The surface this antibody Fv covers is a largely helical face, rich in charged side chains, on the lysozyme inhibitor LprI-like N-terminal domain-containing protein of Vibrio ezurae. Every structure here, and every gain or loss in binding, is a computational prediction that no measurement has checked.

Target sequence: MGMNDCYAKEYQSWDSELNRAYNALGGSNNEGLKIAQRDWIRFRDSQLNYLKAEFDNRQGTKWILEYDVLRNRLIKEQVERLQIIYHTDN

Starting Fv: VH: QVQLLESGAVLARPGTSVKISCKASGFTITDYAMHWVKQRPGQGLEWIGGNEPDDGDPMYDPKFQGRVTITADTSTSTVFMELSSLRSEDTAVYYCARVYFPGLAYWGQGTLVTVSS VL: DIQMTQSPSSLSASVGDRVTITCKASQDIKGDLSWYQQKPEKAPKSLIYYSDLLADGVPSRFSGSGSGTDYTLTISSLQPEDFATYYCLQLRVLPSTFGGGTKVEIK

Here is the predicted structure of the unmutated complex.
């Protein structure tokens, strides 16, 4: 219960960092980045949907915590990727 | 936990101004563009304007140019839209929404502005 | 300005039906189109971004497709909670423009 709230707050913090990095690289005016970000969102969702499909019929709530951990890892990795690109340009 | 809470309904006279607030919680408002959308009673949605995070200056639909001002106060996590020289056709619900990627996510509950003589 | 022609303006359907709603842009918008659901007296809810990306928490019976000027929202098996008005929005050219809306009513 409280662990899910912590993971949700962590995710929102990473989402803010992701949006900052995205916009620092030109955001919606950067066509290549927009395509790359669309593909990343689709990738994120496919990974999370696969996990949900594999474990939803099996048992209780353990997979929900692993879902939250994976979700946070996926967005953190994307933030770091965009930050590397930003630092390369600057 | 992301929420946008708009200010209460307004009754205004033609020729006056209204300033609507949109208080954000659960995120940092400087990290996202915020857009405003109008809906007249029984009508569809109409884009008004918004800020853009890449260059900073607000953008407005030309039919509102000169009458709309979008500002933000980061210390209170609040975005504002001020509409001046009110007309009867400005009677509508006004929504704020957070931009995420190419789209609008997380909408305020709407603010009814009624303009009557 | 880009004009968005959404059709039909309304339709009647039964639970379980496949529903298709279209938006046509007056010029190429390169997939920069999103879909929203609105119920009476409620704020719009995001369904689809960038022509075909499902927003968080949106059921998989919703899908988007299209490119260029022609875009489609599909509900594969209509549920009771899907009776609402649906809007498209182009975000390619400012000012951004909504379609006129499609009211989906229970038959």
């Amino acid at each position: 219960m409280g662990m899910n709230d912590c993971y949700a707050k962590e995710y929102q913090s990473w989402d803010s960092e992701l949006n900052r990095a995205y916009n620092a690289l030109g955001g919606s005016n950067n066509e290549g980045l927009k395509i790359a970000q669309r593909d990343w969102i689709r990738f994120r969702d496919s990974q999370l949907n696969y996990l949900k499909a594999e474990f939803d019929n099996r048992q209780g709530t353990k997979w929900i915590l692993e879902y939250d951990v994976l979700r946070n890892r996926l967005i953190k990795e994307q933030v770091e990727r965009l930050q590397i690109i930003y630092h390369t340009d600057n | 936990q992301v929420q946008l809470l708009e200010s209460g309904a307004v009754l205004a006279r033609p020729g006056t101004s209204v300033k609507i607030s949109c208080k954000a919680s659960g995120f940092t408002i400087t990290d996202y563009a915020m857009h405003w959308v109008k809906q007249r009673p029984g009508q569809g949605l109409e884009w008004i304007g918004g800020n853009e995070p890449d260059d900073g200056d607000p953008m407005y639909d030309p039919k509102f140019q000169g009458r709309v001002t979008i500002t933000a106060d980061t210390s209170t996590s609040t975005v504002f839209m001020e509409l001046s020289s009110l007309r009867s056709e400005d009677t509508a619900v006004y929504y704020c929404a957070r931009v995420y990627f190419p789209g609008l996510a997380y909408w305020g509950q709407g603010t009814l502005v009624t303009v009557s003589s | 300005d880009i004009q968005m022609t959404q059709s039909p303006s309304s339709l009647s359907a039964s639970v379980g039906d496949r529903v298709t709603i279209t938006c046509k842009a007056s010029q190429d918008i390169k997939g920069d189109l999103s879909w929203y659901q609105q119920k009476p007296e409620k704020a719009p809810k995001s369904l689809i971004y960038y022509s075909d990306l499902l927003a968080d928490g949106v059921p998989s019976r919703f899908s988007g497709s299209g490119s260029g000027t022609d875009y489609t929202l599909t509900i594969s098996s209509l549920q009771p909670e899907d009776f609402a008005t649906y809007y498209c929005l182009q975000l390619r050219v400012l000012p951004s423009t909504f379609g006129g809306g499609t009211k989906v009513e229970i038959k």

Numbering is sequential along each chain. Binder residues are marked HC (heavy chain) or LC (light chain), and unmarked residues belong to the target. In the starting model, the HC meets the helix bearing Gln12, Asp15 and Arg20, and its CDR-H3 reaches across to Tyr22 and Ile41. The LC faces the stretch from Glu31 to Asp45. Each mutant is made from, and compared with, the template, meaning the best design so far.

What happens with LC L53W and LC R92N?

Result: Predicted affinity falls steeply. In the template, LC Leu53 in CDR-L2 rests against Arg38, Ile41 and Arg42, while LC Arg92 in CDR-L3 forms a salt bridge with Glu31. The mutant cannot be placed reliably, so its contacts are unknown. Tryptophan may be too bulky, and asparagine cannot supply the lost charge.

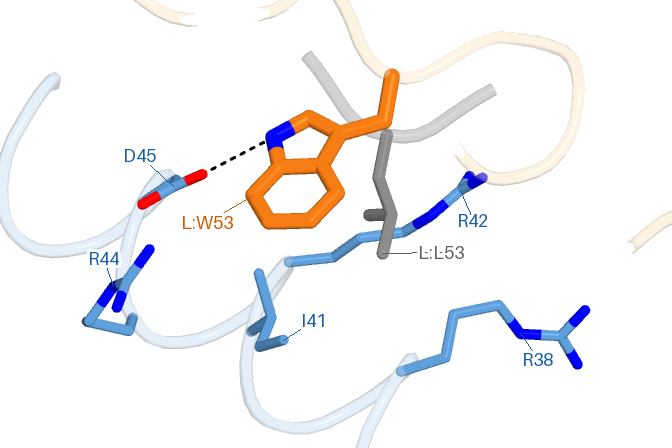
LC L53W near Arg38, Ile41 and Arg42, with the old side chain gray, the new one orange and target residues blue. Here and below, any dashes link polar atoms that lie close in one sampled model; the discussion ignores those that don't recur across predictions.

How do HC D54V and HC F101Y fare together?

Result: They come out behind in the prediction. HC Val54 in CDR-H2 packs against Asn23, which the aspartate only grazed. HC Phe101 lies among Tyr22, Lys34, Gln37, Arg38 and Ile41; the tyrosine hydrogen-bonds to Lys34 and touches Ser28 but leaves Gln37, Arg38 and Ile41. CDR-H1 also loosens at Gln12 and Asn19. The lost packing plausibly outweighs the new bond.

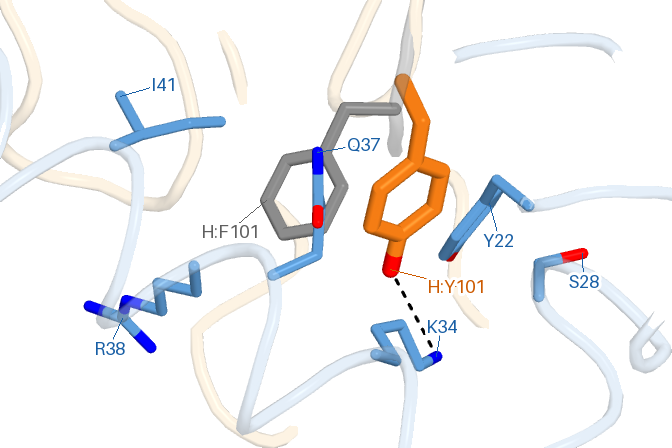
HC F101Y among Tyr22, Ser28, Lys34, Gln37, Arg38 and Ile41.

What is the effect of HC P58T with HC G103S?

Result: Predicted affinity falls. Neither position, in CDR-H2 and CDR-H3 respectively, holds the target before or after. Elsewhere, CDR-H1 loses packing on Gln12, Asp15 and Ser16, while other residues gain contact with Asp15, Arg38 and Ile41. These exchanges offer no clear explanation, though replacing proline and glycine can alter loop shape.

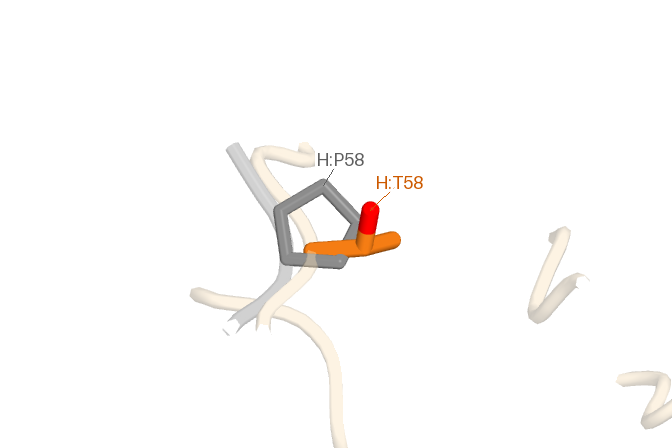
HC P58T, with no target residue near enough to draw.

Where do HC F27L and LC R92W leave the design?

Result: Far behind in the prediction. The mutations shrink the CDR-H1 side chain that leans on Gln12 and remove the charge that pairs with Glu31, and no dependable complex emerges. Both replacements of LC Arg92 accompany large losses, suggesting that its salt bridge matters, although neither is made alone.

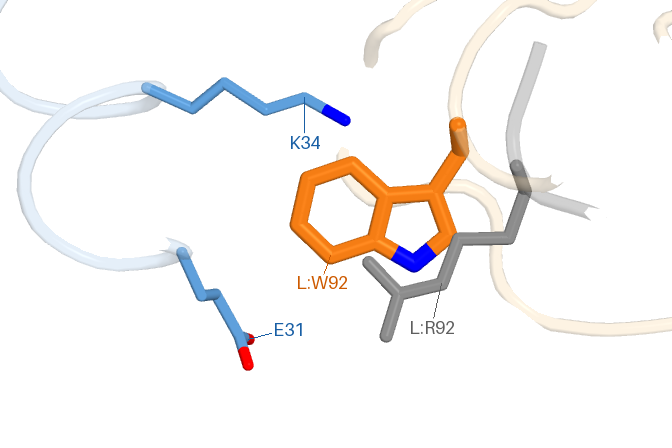
LC R92W beside Glu31 and Lys34.

What follows from HC Y32V and LC S51F?

Result: Predicted affinity falls sharply. HC Tyr32 in CDR-H1 hydrogen-bonds to Gln12, Asp15 and the Ser16 backbone, and packs along Asp15, Ser16 and Asn19. Valine has neither its reach nor its hydroxyl. LC Ser51 has no lasting contact to lose, but phenylalanine might crowd CDR-L2. With the mutant's position uncertain, both explanations are tentative.

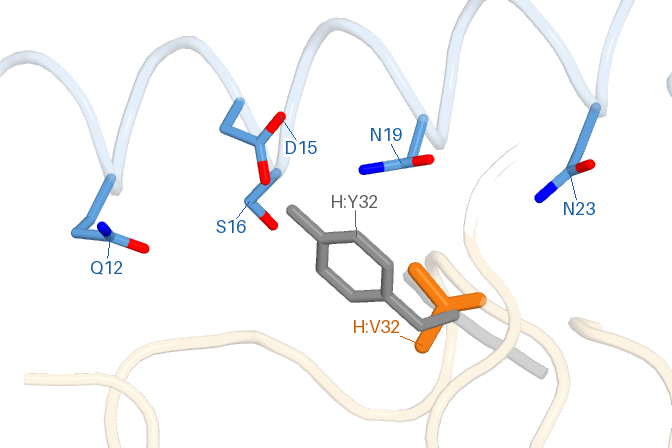
HC Y32V facing Gln12, Asp15, Ser16 and Asn19.

How does the model respond to HC Y32F plus HC F101Y?

Result: The mutant comes out far behind in the prediction. One ring loses a hydroxyl suited to the polar patch around Asp15, and the other gains one between Tyr22 and Ile41. No credible binding arrangement is found, so contacts cannot show which change costs more.

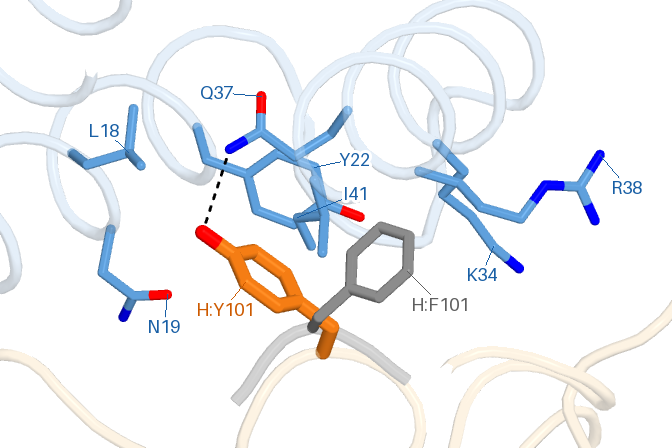
HC F101Y near Leu18, Tyr22, Gln37, Arg38 and Ile41.

What about HC Y32S with LC D56P?

Result: There is a large fall in predicted affinity. Serine has a hydroxyl but is probably too short to reach the partners of HC Tyr32. Proline removes the salt bridge from LC Asp56 to Arg44, along with a possible repulsion from Asp45, and constrains the CDR-L2 backbone. The modelled complex is too uncertain to read.

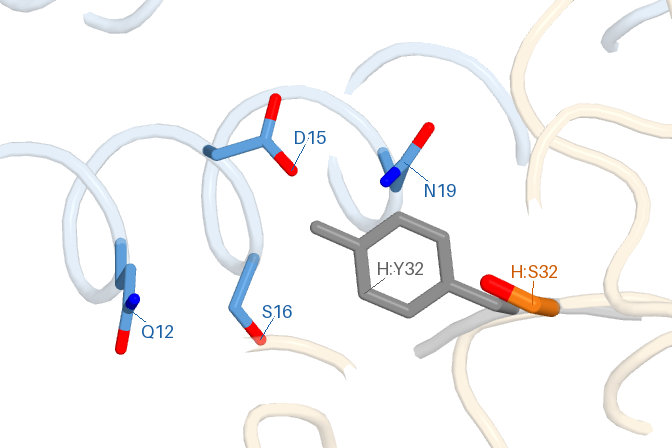
HC Y32S opposite Gln12, Asp15, Ser16 and Asn19.

What do HC Y100Q and LC G31D do?

Result: Predicted affinity rises, and this mutant becomes the template. HC Tyr100 in CDR-H3 only brushes Asp15, Ile41 and Arg44, whereas glutamine hydrogen-bonds to Asp15. In CDR-L1, LC Gly31 has no steady partner, but aspartate packs against Arg38 and forms a salt bridge with it. Arg38 also gains a backbone hydrogen bond with LC Tyr50 and loses contact with LC Leu53. Both new side chains complement charged partners, so either may drive the gain.

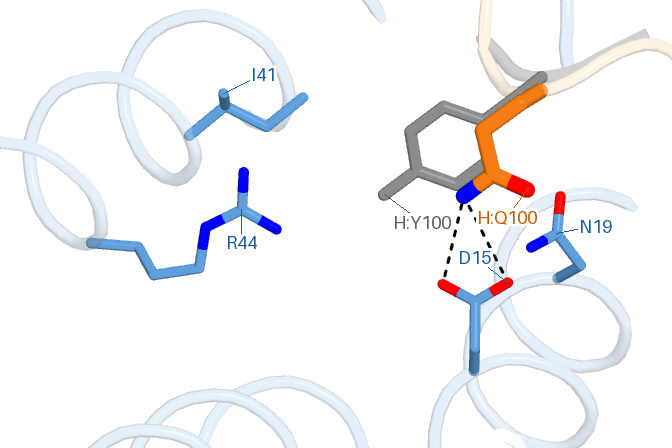
HC Y100Q with Asp15, Asn19, Ile41 and Arg44.

On this template, how do HC D54V and HC F101Y perform?

Result: The pair comes out behind in the prediction. HC Val54 again settles against Asn23. HC Tyr101 keeps Tyr22 and Gln37 and picks up Leu18, but gives up Lys34, Arg38 and Ile41 without forming a hydrogen bond. As before, the ring's departure from Ile41 and its neighbours may be the cost.

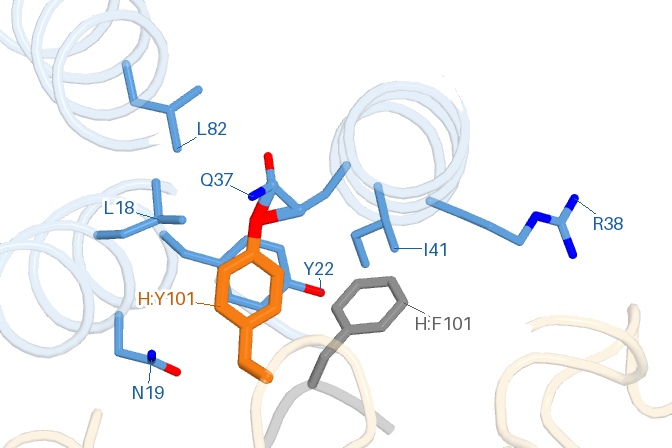
HC F101Y among Leu18, Tyr22, Gln37, Arg38 and Ile41.

What comes of HC Y32F with LC D56I?

Result: Predicted affinity falls. HC Phe32 still packs along Asp15, Ser16 and Asn19, but the tyrosine's hydrogen bonds vanish. LC Asp56, which in this template pairs with Arg71, becomes an isoleucine that merely skims it. HC Asp54 gains a salt bridge to Arg20, and HC Phe27 leaves Gln12. Every replacement of HC Tyr32 has a partner mutation, but the repeated losses suggest that ring and hydroxyl are needed together.

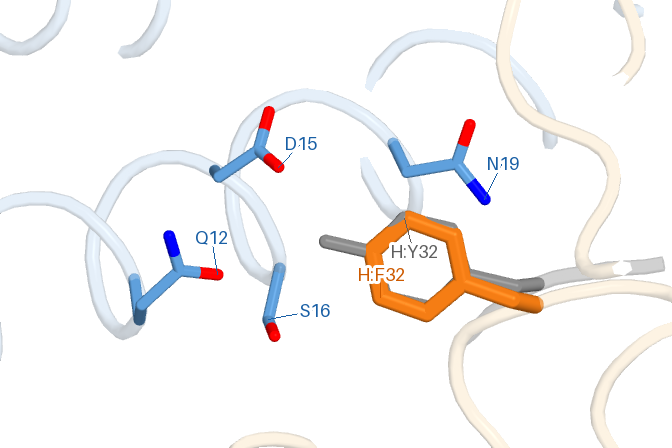
HC Y32F against Gln12, Asp15, Ser16 and Asn19.

How does a mutant with HC D54G and LC L53R compare?

Result: It finishes far behind in the prediction, without a trustworthy placement. HC Asp54 has little contact to surrender, though glycine may loosen its loop. LC Leu53 packs on Ile41 and Arg42, and an arginine there would bring positive charge close to Arg38 and Arg42, a likely source of repulsion.

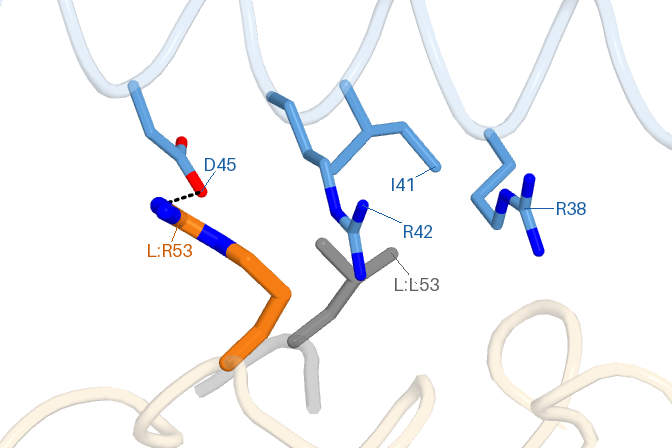
LC L53R near Arg38, Ile41, Arg42 and Asp45.

What if HC D31Y is combined with LC D32Y?

Result: Predicted affinity falls heavily. In the template, HC Asp31 packs on Ser16 and forms a salt bridge with Arg20, while LC Asp32 pairs with Lys34. The mutant's own contacts cannot be established, but bulky neutral rings are presumably poor substitutes for small acids facing these basic residues.

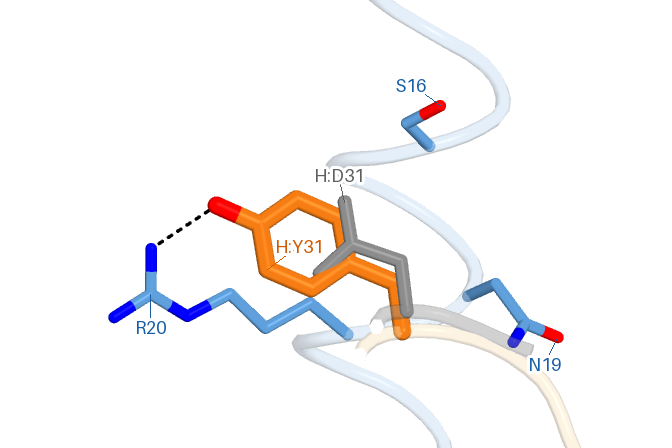
HC D31Y beside Ser16, Asn19 and Arg20.

What is the outcome of HC D54H and LC Y50D?

Result: The mutant lands far behind in the prediction. HC His54 trades a glancing contact with Asn23 for one with Arg20. LC Asp50 in CDR-L2 still packs on Arg38 and gains salt bridges to it and Lys34, but the backbone hydrogen bond to Arg38 goes. So do HC Asp31's packing on Arg20 and LC Asp56's bridge to Arg71. These contacts hardly explain so large a loss; perhaps the tyrosine ring matters more than extra charge pairs.

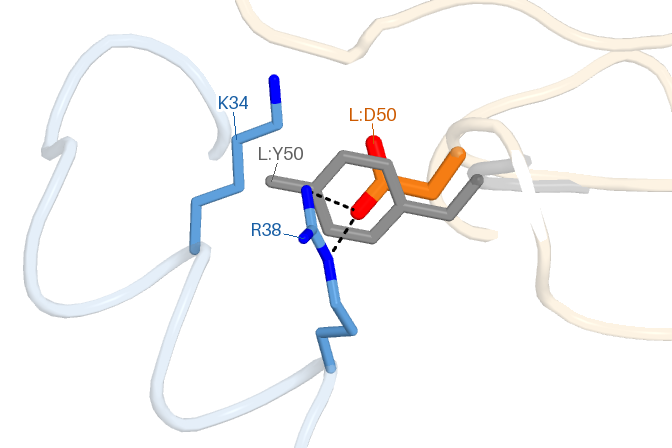
LC Y50D with Lys34 and Arg38.

How do HC Q100R and LC S51W affect the design?

Result: Predicted affinity falls. HC Arg100 turns the hydrogen bond with Asp15 into a salt bridge, and HC Asp31 gains a hydrogen bond to Ser16. LC Trp51 presses on Arg38, which serine scarcely reaches. However, Arg38 loses its packing and salt bridge with LC Asp31 and its backbone bond with LC Tyr50, suggesting that tryptophan displaces more useful partners.

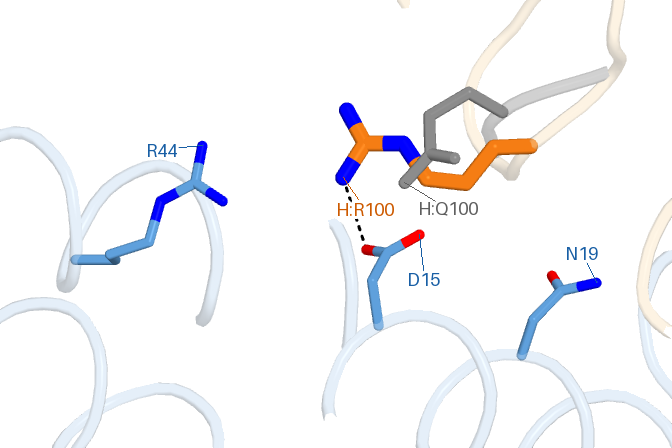
HC Q100R near Asp15, Asn19 and Arg44.

Where does LC D31S with LC Y50K stand?

Result: Far behind in the prediction, and with no convincing fit to the target. Both original residues hold Arg38. Serine removes the negative charge paired with it, while lysine replaces a packed ring with a positive charge likely to repel both Arg38 and Lys34.

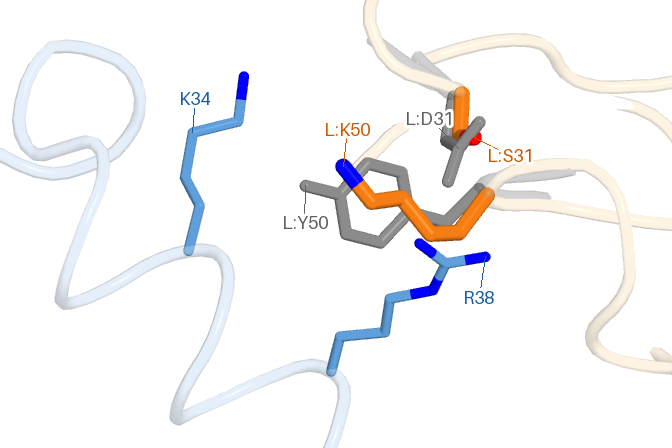
LC Y50K and LC D31S, laid onto the template's pose, near Lys34 and Arg38.

What happens with HC F101Y and HC P102A?

Result: Predicted affinity rises greatly, making this the new template. HC Tyr101 releases Lys34 and Arg38 but stays packed on Tyr22, Gln37 and Ile41, and hydrogen-bonds to Gln37. HC Ala102 lightly touches Ser28, where proline had no steady contact. HC Asp31 gains a hydrogen bond to Ser16, HC Asp54 a salt bridge to Arg20, and HC Gln100 packing on Asn19. HC Tyr32's packing on Asp15 and LC Asp56's bridge to Arg71 lapse.

Earlier mutants with HC Tyr101 all kept HC Pro102 and lost ground. Removing that proline may let CDR-H3 seat the tyrosine better, but neither mutation is tested alone.

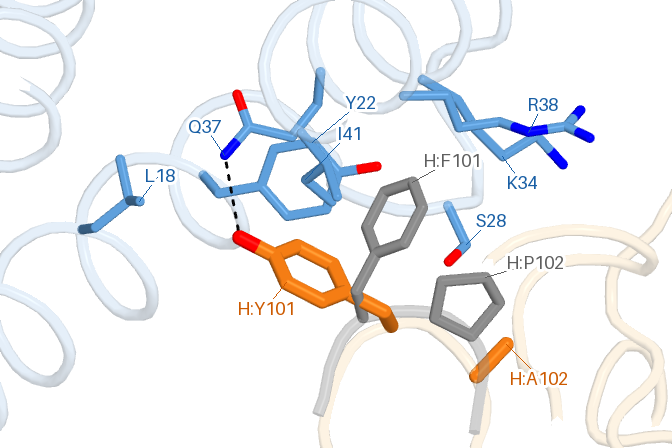
HC F101Y and HC P102A near Tyr22, Ser28, Gln37 and Ile41.

How do HC D54V and HC P58L work out?

Result: Predicted affinity is essentially unchanged, so the template stays. HC Val54 exchanges the Arg20 salt bridge for packing on Gly26, HC Leu58 stays clear of the target as the proline did, and LC Asp56 regains Arg71. Either these shifts offset one another or the bridge from HC Asp54 contributes little.

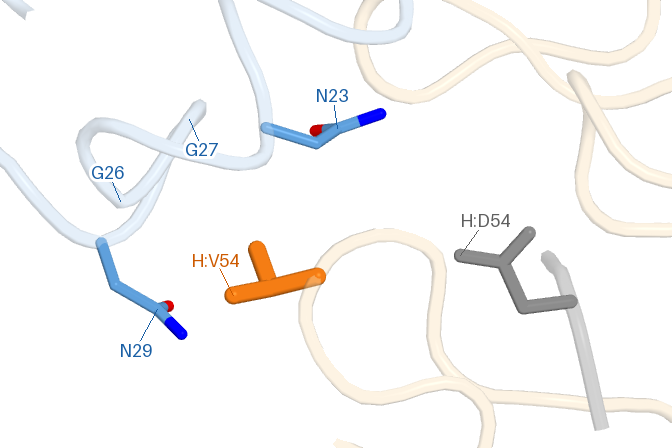
HC D54V, with the old binder laid onto the new pose, near Asn23, Gly26, Gly27 and Asn29.

The best design overall carries HC Y100Q, HC F101Y, HC P102A and LC G31D. It comes out far ahead of the starting Fv in the prediction, with a confidently modelled interface.

Final Fv: VH: QVQLLESGAVLARPGTSVKISCKASGFTITDYAMHWVKQRPGQGLEWIGGNEPDDGDPMYDPKFQGRVTITADTSTSTVFMELSSLRSEDTAVYYCARVQYAGLAYWGQGTLVTVSS VL: DIQMTQSPSSLSASVGDRVTITCKASQDIKDDLSWYQQKPEKAPKSLIYYSDLLADGVPSRFSGSGSGTDYTLTISSLQPEDFATYYCLQLRVLPSTFGGGTKVEIK

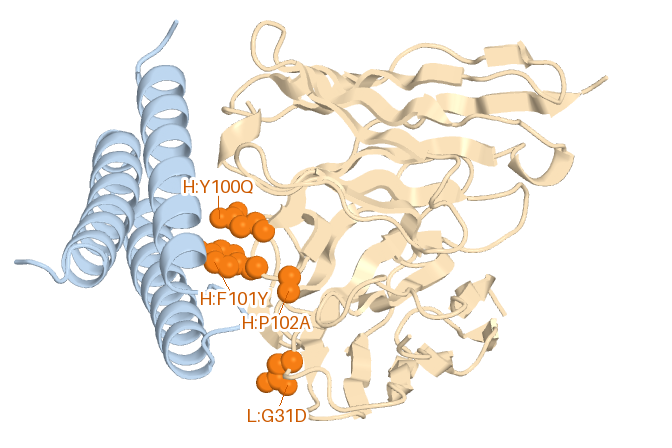
The final complex, with the target pale blue, the binder pale orange and side chains that differ from the start shown as orange spheres.

Against this target, the predictions favor polar partners along the helix from Gln12 to Arg20: HC Tyr32 with both ring and hydroxyl, HC Arg98 and HC Gln100 at Asp15, and HC Asp31 at Arg20. Between Tyr22, Gln37 and Ile41 they favor an aromatic ring at HC position 101, with tyrosine doing best when alanine follows it.

Along the basic ridge of Lys34, Arg38 and Arg42, they favor acids at LC positions 31, 32 and 52, together with packing from LC Tyr50 and LC Leu53. LC Arg92 supplies the opposite charge for Glu31. Since all mutations come in pairs, these individual roles remain inferences. The changes to avoid, as modelled, are positive charges facing the ridge, large rings at LC positions 51 and 53, loss of the aspartates facing Arg20 from CDR-H1 or Lys34 from CDR-L1, and replacement of HC Tyr32 or LC Tyr50, even for new salt bridges.